Q: The target is a Cupin 2 conserved barrel domain-containing protein from Rhodospirillales: MSVQAYHQSLETKGYDAPVEKTWTPHRLNDTHTHDVDLYLYILDGEMTVSGPGYSTVCRPGDTIEVPGSQDHVEQVGDQGVRFLVATRPAGA

The starting antibody Fv, numbered sequentially along each chain, is: VH: EVQLVESGGGLVQPGGSLRLSCAASGFSLSRRLMHWVRQAPGKGLEWVAYIFVYIDVKYYADSVKGRFTISADTSKNTAYLQMNSLRAEDTAVYYCARGYHSPIDMSNYFAYWGQGTLVTVSS VL: DIQMTQSPSSLSASVGDRVTITCRASQSDPDGLAWYQQKPGKAPKLLIYSADKLGSGVPSRFSGSRSGTDFTLTISSLQPEDFATYYCQQHLGPFYTFGQGTKVEIK

Backbone model:
């Protein structure tokens, strides 16, 4: 997906304006949840997002949505990751 | 209540082996990063290793890589540090610590610590 | 190898003093930096995470700040229970690295 298409989809899906984040190589966020739904777009590097019954490797151009109450894990690749993240109220 | 209890420390000769245990309670070890951090007498803190069982990830400090092995038994909610080829410079109090905590900003910081177990490597 | 330089190595202060400890990282890290307090014979205690956020149950006299790669821990009014050794810590690439420590002693 292009970054333009990601931005265009935000309003349709009900997400707020995204924030750019950069995480360091090998960062590992262990099992957690959020009060909001997350919608990520990978700009650079690599990150694996894992949860109940799935494990998704996200590379530049990939998107992933993580429901607010869902347990998940993030593992950052060897080169770090730069990404956009948008949020919306859980269950929207 | 989150608790971490280290055990298995003692006196060992150079070149010997020792296994440390970290018994966890108040949370599931299988879903948390678990770390070992050591402190030589009169010295600062040194990170040693971590394990995350959920995705089977382990990482080691260069000073111990190839000699130490971190592992866990989720049925006992216990992490282990197998220390082989011990050297005098491995003499330290060994702490286990939980590195990840919600919110996500605490993912790289040690919020919970055990009280430590002393390892002495001496002739 | 990623290093953090903590200063001073030690200091003497009186109850009620403002105390400032600095930690200089070798590179900027978007994840920030943590501060720990350790008393003799005890495990470290998390004070500050993400450079400027207070750990659970930590008194408000403790604060943290950052400017680029320079990080500061401030105790606004030193109390008797604050005499301890303080460590900074960062996750930089594949490493978890501590500063060498700052011992705060009673004057």
């Amino acid at each position: 997906m292009s970054v333009q298409a990601y931005h265009q989809s935000l309003e349709t899906k009900g997400y707020d304006a995204p924030v750019e984040k950069t995480w360091t190589p090998h960062r590992l966020n262990d099992t957690h949840t959020h009060d909001v739904d997350l919608y990520l777009y990978i700009l650079d590097g690599e990150m694996t997002v894992s949860g109940p019954g799935y494990s998704t490797v996200c590379r530049p151009g990939d998107t992933i949505e993580v429901p607010g109450s869902q347990d998940h894990v993030e593992q950052v690749g060897d080169q770090g990751v730069r990404f956009l993240v948008a949020t919306r109220p859980a269950g929207a | 209540e989150v608790q971490l209890v280290e055990s298995g420390g003692g006196l060992v000769q150079p070149g010997g082996s020792l296994r440390l245990s970290c018994a966890a309670s108040g949370f599931s070890l299988s879903r948390r990063l678990m770390h070992w951090v050591r402190q030589a007498p009169g010295k600062g803190l040194e990170w040693v290793a971590y394990i995350f069982v959920y995705i089977d990830v382990k990482y080691y400090a260069d000073s111990v890589k190839g000699r130490f092995t971190i592992s866990a038994d989720t049925s006992k909610n216990t992490a282990y540090l197998q220390m082989n080829s011990l050297r005098a410079e491995d003499t330290a109090v060994y702490y286990c610590a939980r590195g990840y905590h919600s919110p996500i900003d605490m993912s790289n910081y040690f919020a919970y610590w055990g009280q430590g177990t002393l390892v002495t490597v001496s002739s | 190898d990623i290093q953090m330089t903590q200063s001073p190595s030690s200091l003497s202060a009186s109850v009620g003093d403002r105390v400032t400890i600095t930690c200089r990282a070798s590179q900027s890290d978007p994840d920030g930096l943590a501060w720990y307090q350790q008393k003799p014979g005890k495990a470290p205690k998390l004070l500050i995470y993400s450079a400027d956020k207070l750990g659970s149950g930590v008194p408000s006299r403790f604060s943290g700040s950052r400017s680029g790669t320079d990080f500061t821990l401030t105790i606004s009014s030193l109390q008797p229970e604050d005499f301890a050794t303080y460590y900074c810590q960062q996750h930089l690439g594949p490493f978890y690295t501590f500063g060498q420590g700052t011992k705060v002693e009673i004057k």

A: All structures and effects here come from a prediction model rather than measurement, so real binding may differ.

Q: What does heavy p.Arg32Glu do in CDR-H1?

A: It is predicted to weaken binding. Heavy Arg32 forms a salt bridge with target Asp30 and hydrogen-bonds to the backbone of target Thr31. The variant has no reliable pose, plausibly because glutamate repels that aspartate.

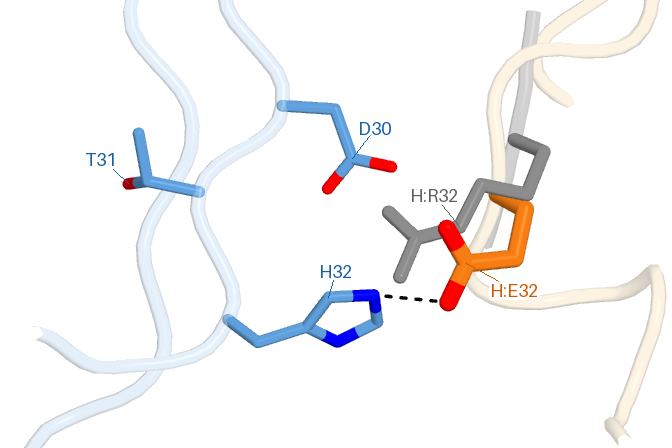
Heavy p.Arg32Glu, with the old side chain gray, the new one orange and target Asp30, Thr31 and His32 blue. These views use one predicted model apiece and draw its polar contacts as dashes; only those that persist from model to model count as bonds in the text.

Q: And heavy p.Leu33Ser + light p.Asp29Gly, in CDR-H1 and CDR-L1?

A: Predicted affinity is lower. Heavy Leu33 rests against target Leu28 and bonds through its backbone to target Asp30, while light Asp29 only grazes target Thr24. The variant cannot be placed confidently. Lost hydrophobic packing may matter, but neither mutation is isolated.

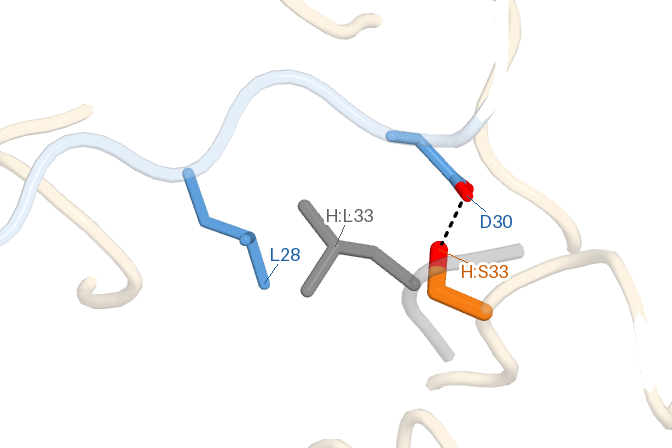
Heavy p.Leu33Ser beside target Leu28 and Asp30.

Q: How does heavy p.Phe52Leu fare in CDR-H2?

A: Predicted affinity is about the same, so the template stays. Phenylalanine covers target Leu28, Asp30 and Val73, whereas leucine reaches only Val73. Light Asp31 also loses packing against target Arg27, but new contacts from heavy Tyr54 and Ile55 may compensate.

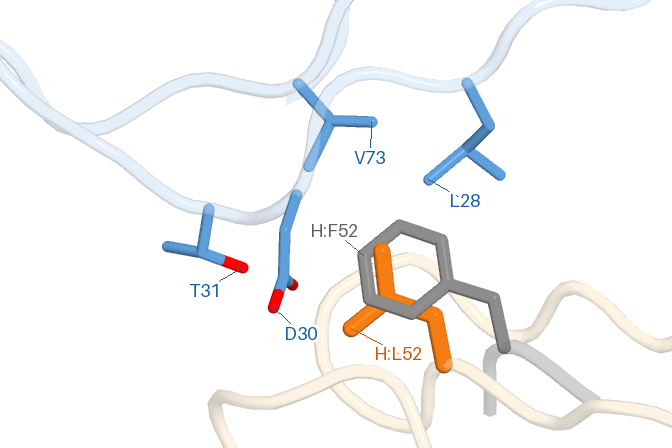
Heavy p.Phe52Leu with target Leu28, Asp30 and Val73.

Q: What about heavy p.Leu33Asp alone?

A: The predicted effect is strongly negative, and no dependable pose emerges. The mutation puts a negative charge where leucine meets target Leu28, close to target Asp30, so it probably trades hydrophobic contact for repulsion.

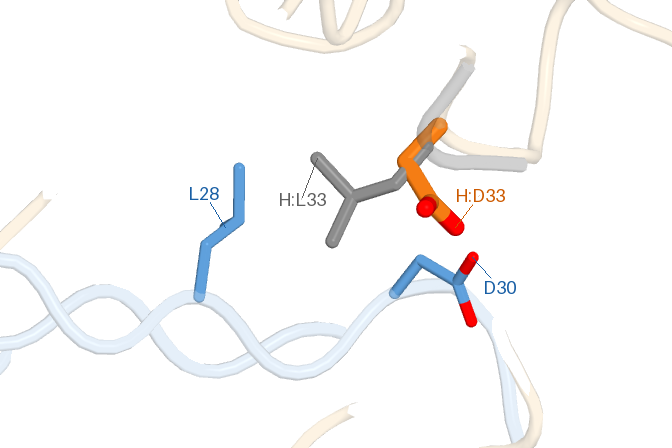
Heavy p.Leu33Asp laid onto the template's pose, near target Leu28 and Asp30.

Q: In CDR-L3, what comes of light p.Pro94Tyr?

A: The predicted effect is neutral, and proline stays. Tyrosine preserves the packing against target His26 and adds a hydrogen bond to it. Light Asp31 gains a bond to the backbone of target Thr24 but loses packing against target Arg27. Extra hydrogen bonds need not help, perhaps because they replace bonds to water.

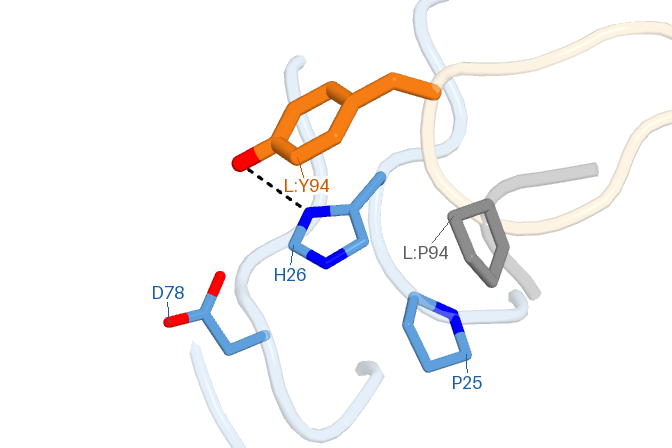
Light p.Pro94Tyr with target Pro25, His26 and Asp78.

Q: What happens with heavy p.Leu33Tyr + p.Phe52Tyr + p.Ser102Arg + light p.Asp31Leu?

A: This is a far poorer predicted binder, with no trustworthy pose. In the template, heavy Leu33 and Phe52 both lie against target Leu28, and heavy Ser102 in CDR-H3 has no stable contact. Light Asp31 bonds to target Thr24 and pairs with target Arg27. Crowding and the lost charge pair are both possible causes.

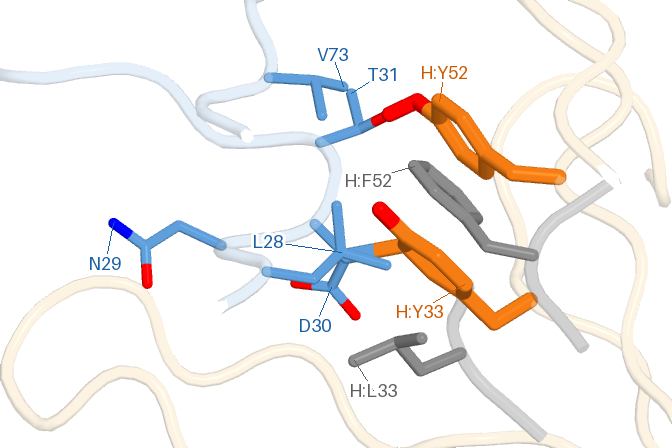
Heavy p.Leu33Tyr + p.Phe52Tyr around target Leu28, Asp30 and Val73.

Q: How about heavy p.Ile55Thr in CDR-H2?

A: Predicted binding is essentially unchanged, so it is not kept. Packing against target Leu28 and Gln75 gives way to a hydrogen bond with Gln75, apparently an even trade. Elsewhere, heavy Met106 meets target His32, and light Pro30 leaves target Thr24.

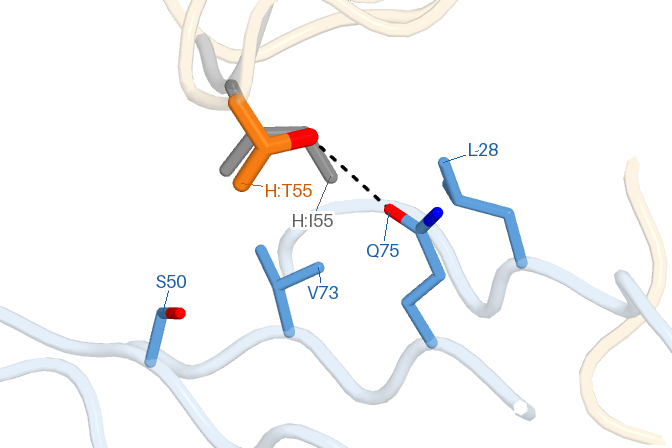
Heavy p.Ile55Thr near target Leu28, Val73 and Gln75.

Q: And heavy p.Arg31Lys + p.Ile55Leu + p.Tyr100His + p.Ile104Phe, across the heavy CDRs?

A: Predicted affinity holds level, and the template stands. Heavy Lys31 keeps contact with target Thr31 but lacks arginine's salt bridge to target Asp71. Heavy Leu55 retains only target Gln75, heavy Phe104 loses isoleucine's packing against target Asn29 and His32, and heavy position 100 stays unengaged. The contacts do not explain why these losses are tolerated.

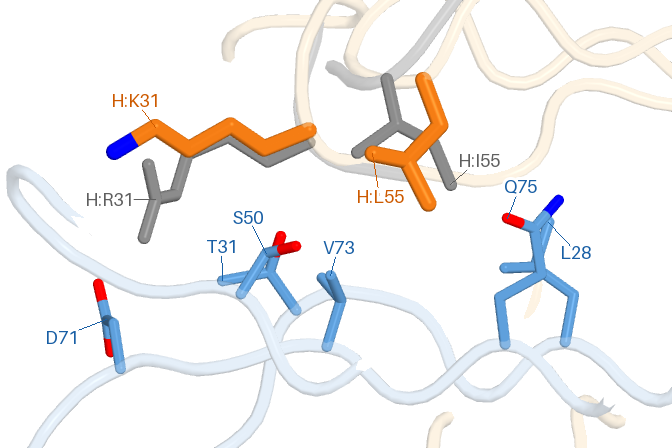
Heavy p.Arg31Lys + p.Ile55Leu with target Leu28, Thr31, Asp71 and Gln75.

Q: What does heavy p.Met106Phe do in CDR-H3?

A: It is predicted to strengthen binding, and the variant becomes the template. Methionine has no lasting contact, whereas phenylalanine lies against target Asn29 and hydrogen-bonds through its backbone to target Arg27. The rigid ring may help seat the loop along this target strand.

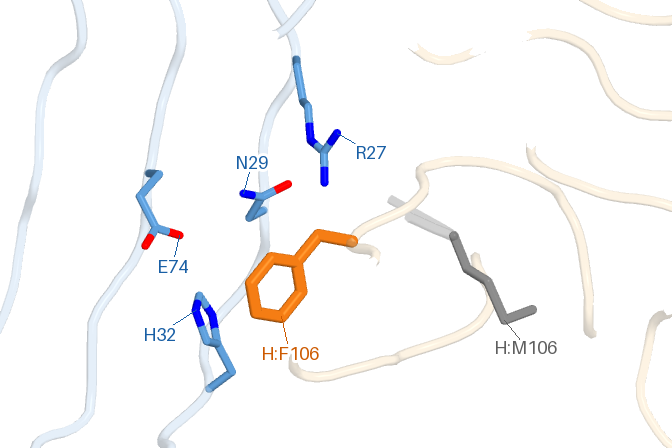
Heavy p.Met106Phe near target Arg27 and Asn29, with the old binder laid onto the new pose.

Q: What about heavy p.Arg31Tyr + p.Leu33Ala + p.Ile104Ser + light p.Leu92Glu?

A: Predicted affinity is higher, and all four are carried forward. Heavy Tyr31 keeps a backbone bond to target Thr31 without the salt bridge to target Asp71. Heavy Ala33 keeps its backbone bond to target Asp30 and packs there instead of against target Leu28. Heavy position 104 remains peripheral, while light Glu92 in CDR-L3 gains contact with target Thr24.

Heavy Tyr59, His101 and Phe106 also pick up target His26, Asn29 and His34, respectively. Smaller side chains may let the loops settle differently, but no single mutation can take the credit.

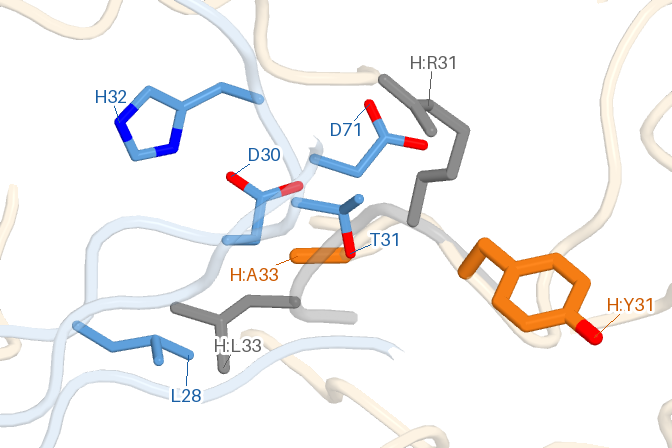
Heavy p.Arg31Tyr + p.Leu33Ala beside target Leu28, Asp30, Thr31 and Asp71.

Q: How does light p.Asp29Phe fare?

A: It is predicted to weaken binding greatly. In the current template, light Asp29 forms a salt bridge with target Lys21 and bonds to the backbone of target Thr22. A phenyl ring can do neither, which may be why the variant finds no convincing pose.

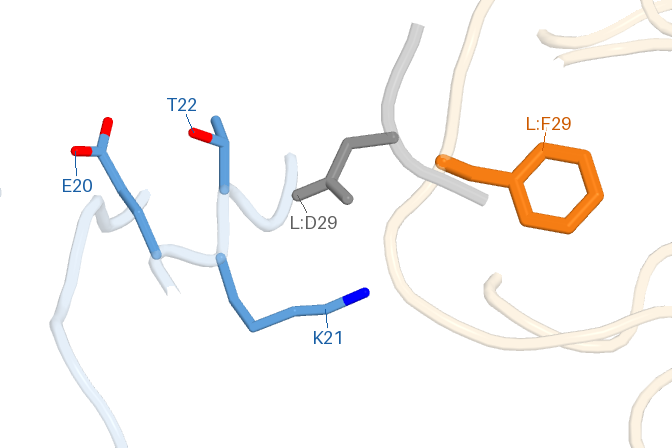
Light p.Asp29Phe laid onto the template's pose, near target Glu20, Lys21 and Thr22.

Q: And heavy p.Ser102Asn + light p.Asp29Lys?

A: Predicted affinity is much lower. Neither new residue holds a contact, so heavy Ser102's faint touch on target His34 goes, along with light Asp29's bonds to target Lys21 and Thr22. Charge reversal beside that lysine is the likelier cause, given the preceding variant, though it is not isolated.

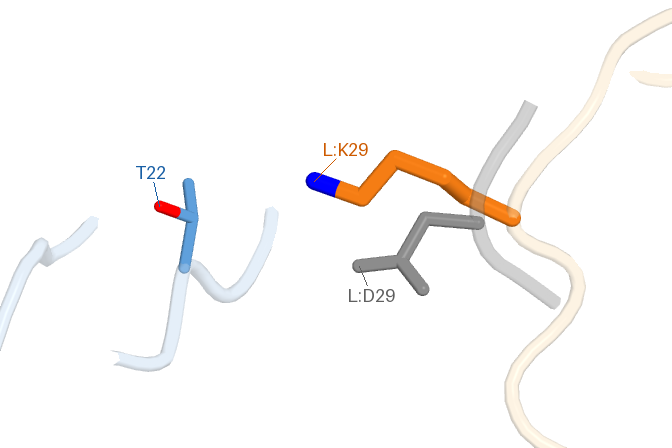
Light p.Asp29Lys near target Thr22, with the old binder laid onto the new pose.

Q: What comes of heavy p.Tyr59Gln + light p.Asp31Tyr, in CDR-H2 and CDR-L1?

A: The variant is a poorer predicted binder. Heavy Tyr59 packs against and bonds to target His26, which glutamine scarcely reaches. Light Tyr31 keeps a hydrogen bond to target Trp23 and lies against Trp23 and Arg27, but gives up aspartate's salt bridges to target Lys21 and Arg27. Either loss could contribute.

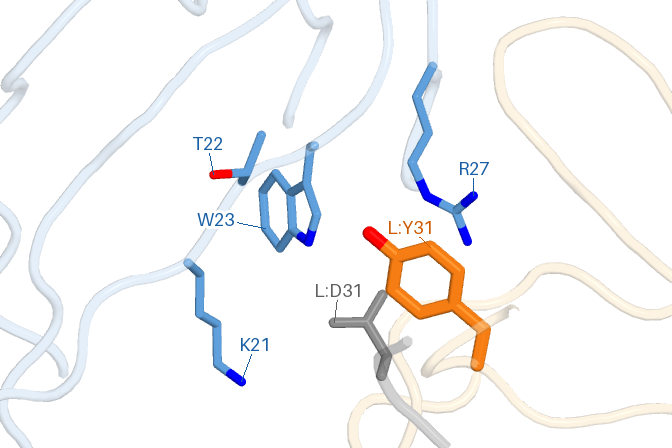
Light p.Asp31Tyr among target Lys21, Trp23 and Arg27.

Q: What about heavy p.His101Tyr in CDR-H3?

A: The predicted effect is negative. Tyrosine keeps histidine's packing against target Asn29 and His32, adding a bond to Asn29 and contact with Asp30. However, heavy Ala33 and Phe52 stop packing against target Asp30, and heavy Phe106 leaves target His34. The larger ring seems to gain at its neighbours' expense.

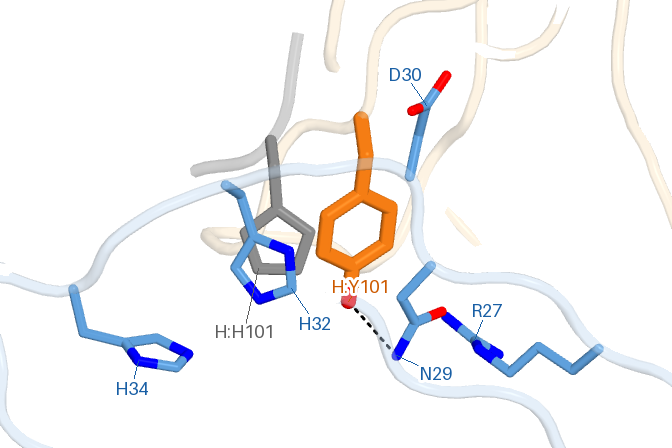
Heavy p.His101Tyr with target Asn29, Asp30, His32 and His34.

Q: How does heavy p.Ala33Arg + p.Phe52Met + light p.His91Trp + p.Gly93Ser turn out?

A: Predicted affinity is far lower, and the pose is unresolved. In the template, heavy Ala33 and Phe52 sit against target Asp30. In CDR-L3, light His91 meets target Arg27, and light Gly93's backbone bonds to target Thr24. Added bulk may disrupt these close fits, but the blame cannot be assigned.

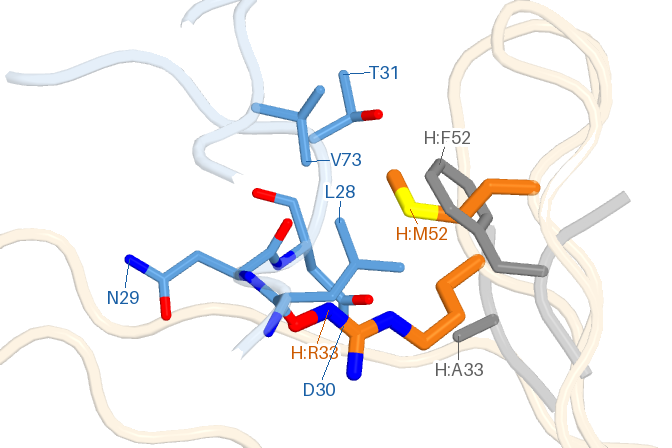
Heavy p.Ala33Arg + p.Phe52Met near target Leu28, Asp30 and Val73.

Q: And heavy p.Asn108Gln in CDR-H3?

A: This is a better predicted binder and becomes the template. Asparagine only brushes target Asp30, while glutamine hydrogen-bonds to target Asn29 and the backbone of target Leu28. An extra methylene probably brings the same amide group within reach.

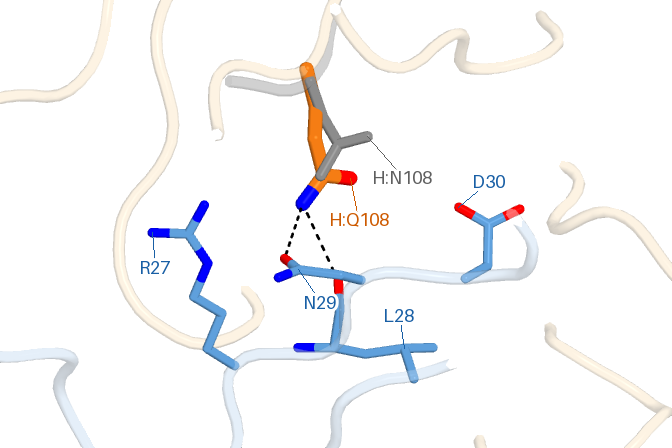
Heavy p.Asn108Gln beside target Leu28, Asn29 and Asp30.

Q: What happens with heavy p.Gly99Leu + light p.Gly32Asp, in CDR-H3 and CDR-L1?

A: The predicted effect is positive, and both join the template. Neither glycine has a stable contact. Light Asp32 now forms a salt bridge with target Arg27, while heavy Leu99 skims target Asp30. Heavy Ile55, Pro103 and Phe106 gain packing, although heavy Tyr59 leaves target His26 and heavy Phe106 loses its bond to target Arg27. The charge pair is a plausible reason, but leucine could also reshape its loop.

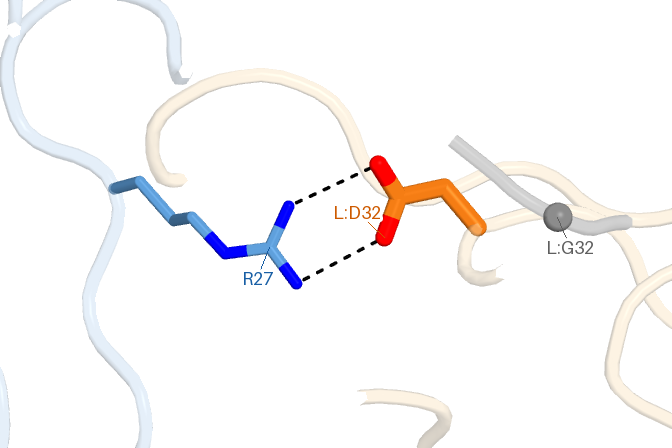
Light p.Gly32Asp by target Arg27, with the old binder laid onto the new pose.

Q: What about heavy p.His101Lys + p.Gln108Tyr + light p.Asp32Trp + p.Pro94Asn?

A: It is a much poorer predicted binder and is dropped. Heavy Lys101 bonds to target His34 but loses histidine's contacts with target Asn29 and Asp30. Heavy Tyr108 trades the bond to target Asn29 for packing and other bonds nearby. Light Trp32 meets target Arg27 without a salt bridge, though light Asp31 gains one, and light Asn94 still touches target His26. Disturbance around target Asn29 may matter, but the contacts single out no cause.

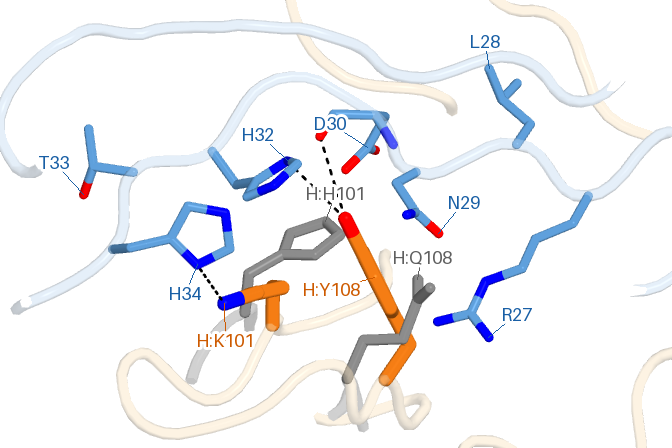
Heavy p.His101Lys + p.Gln108Tyr with target Asn29, Asp30, His32 and His34.

Q: Which design is best overall?

A: The template carrying heavy p.Arg31Tyr + p.Leu33Ala + p.Gly99Leu + p.Ile104Ser + p.Met106Phe + p.Asn108Gln + light p.Gly32Asp + p.Leu92Glu. It is a far better predicted binder than the start, with a confidently modelled interface.

Its sequence is: VH: EVQLVESGGGLVQPGGSLRLSCAASGFSLSYRAMHWVRQAPGKGLEWVAYIFVYIDVKYYADSVKGRFTISADTSKNTAYLQMNSLRAEDTAVYYCARLYHSPSDFSQYFAYWGQGTLVTVSS VL: DIQMTQSPSSLSASVGDRVTITCRASQSDPDDLAWYQQKPGKAPKLLIYSADKLGSGVPSRFSGSRSGTDFTLTISSLQPEDFATYYCQQHEGPFYTFGQGTKVEIK

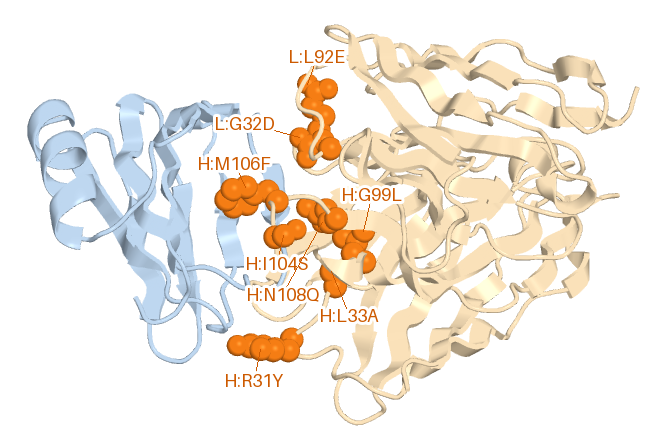
The final complex, with the target pale blue, the binder pale orange and side chains that differ from the start as orange spheres.

Q: What does this target want from a binder?

A: The predictions favor a close heavy-chain fit along target Leu28 to His34. That means arginine at heavy 32 beside target Thr31, a compact nonpolar residue at heavy 33, histidine at heavy 101 against target Asn29 and Asp30, and glutamine at heavy 108 to reach Asn29. They also favor phenylalanine at heavy 106, which ends up against target Lys21, Trp23, His34, Leu38 and Val85. On the light chain, they favor aspartates at 29, 31 and 32, facing target Lys21 and Arg27.

Heavy 31, 52 and 55 and light 94 appear to tolerate some change. The predictions argue against acids at heavy 32 or 33 near target Asp30, a larger ring at heavy 101, and losing the acid at light 29. Bulk at heavy 33 also looks unfavorable, though that rests only on combined mutations.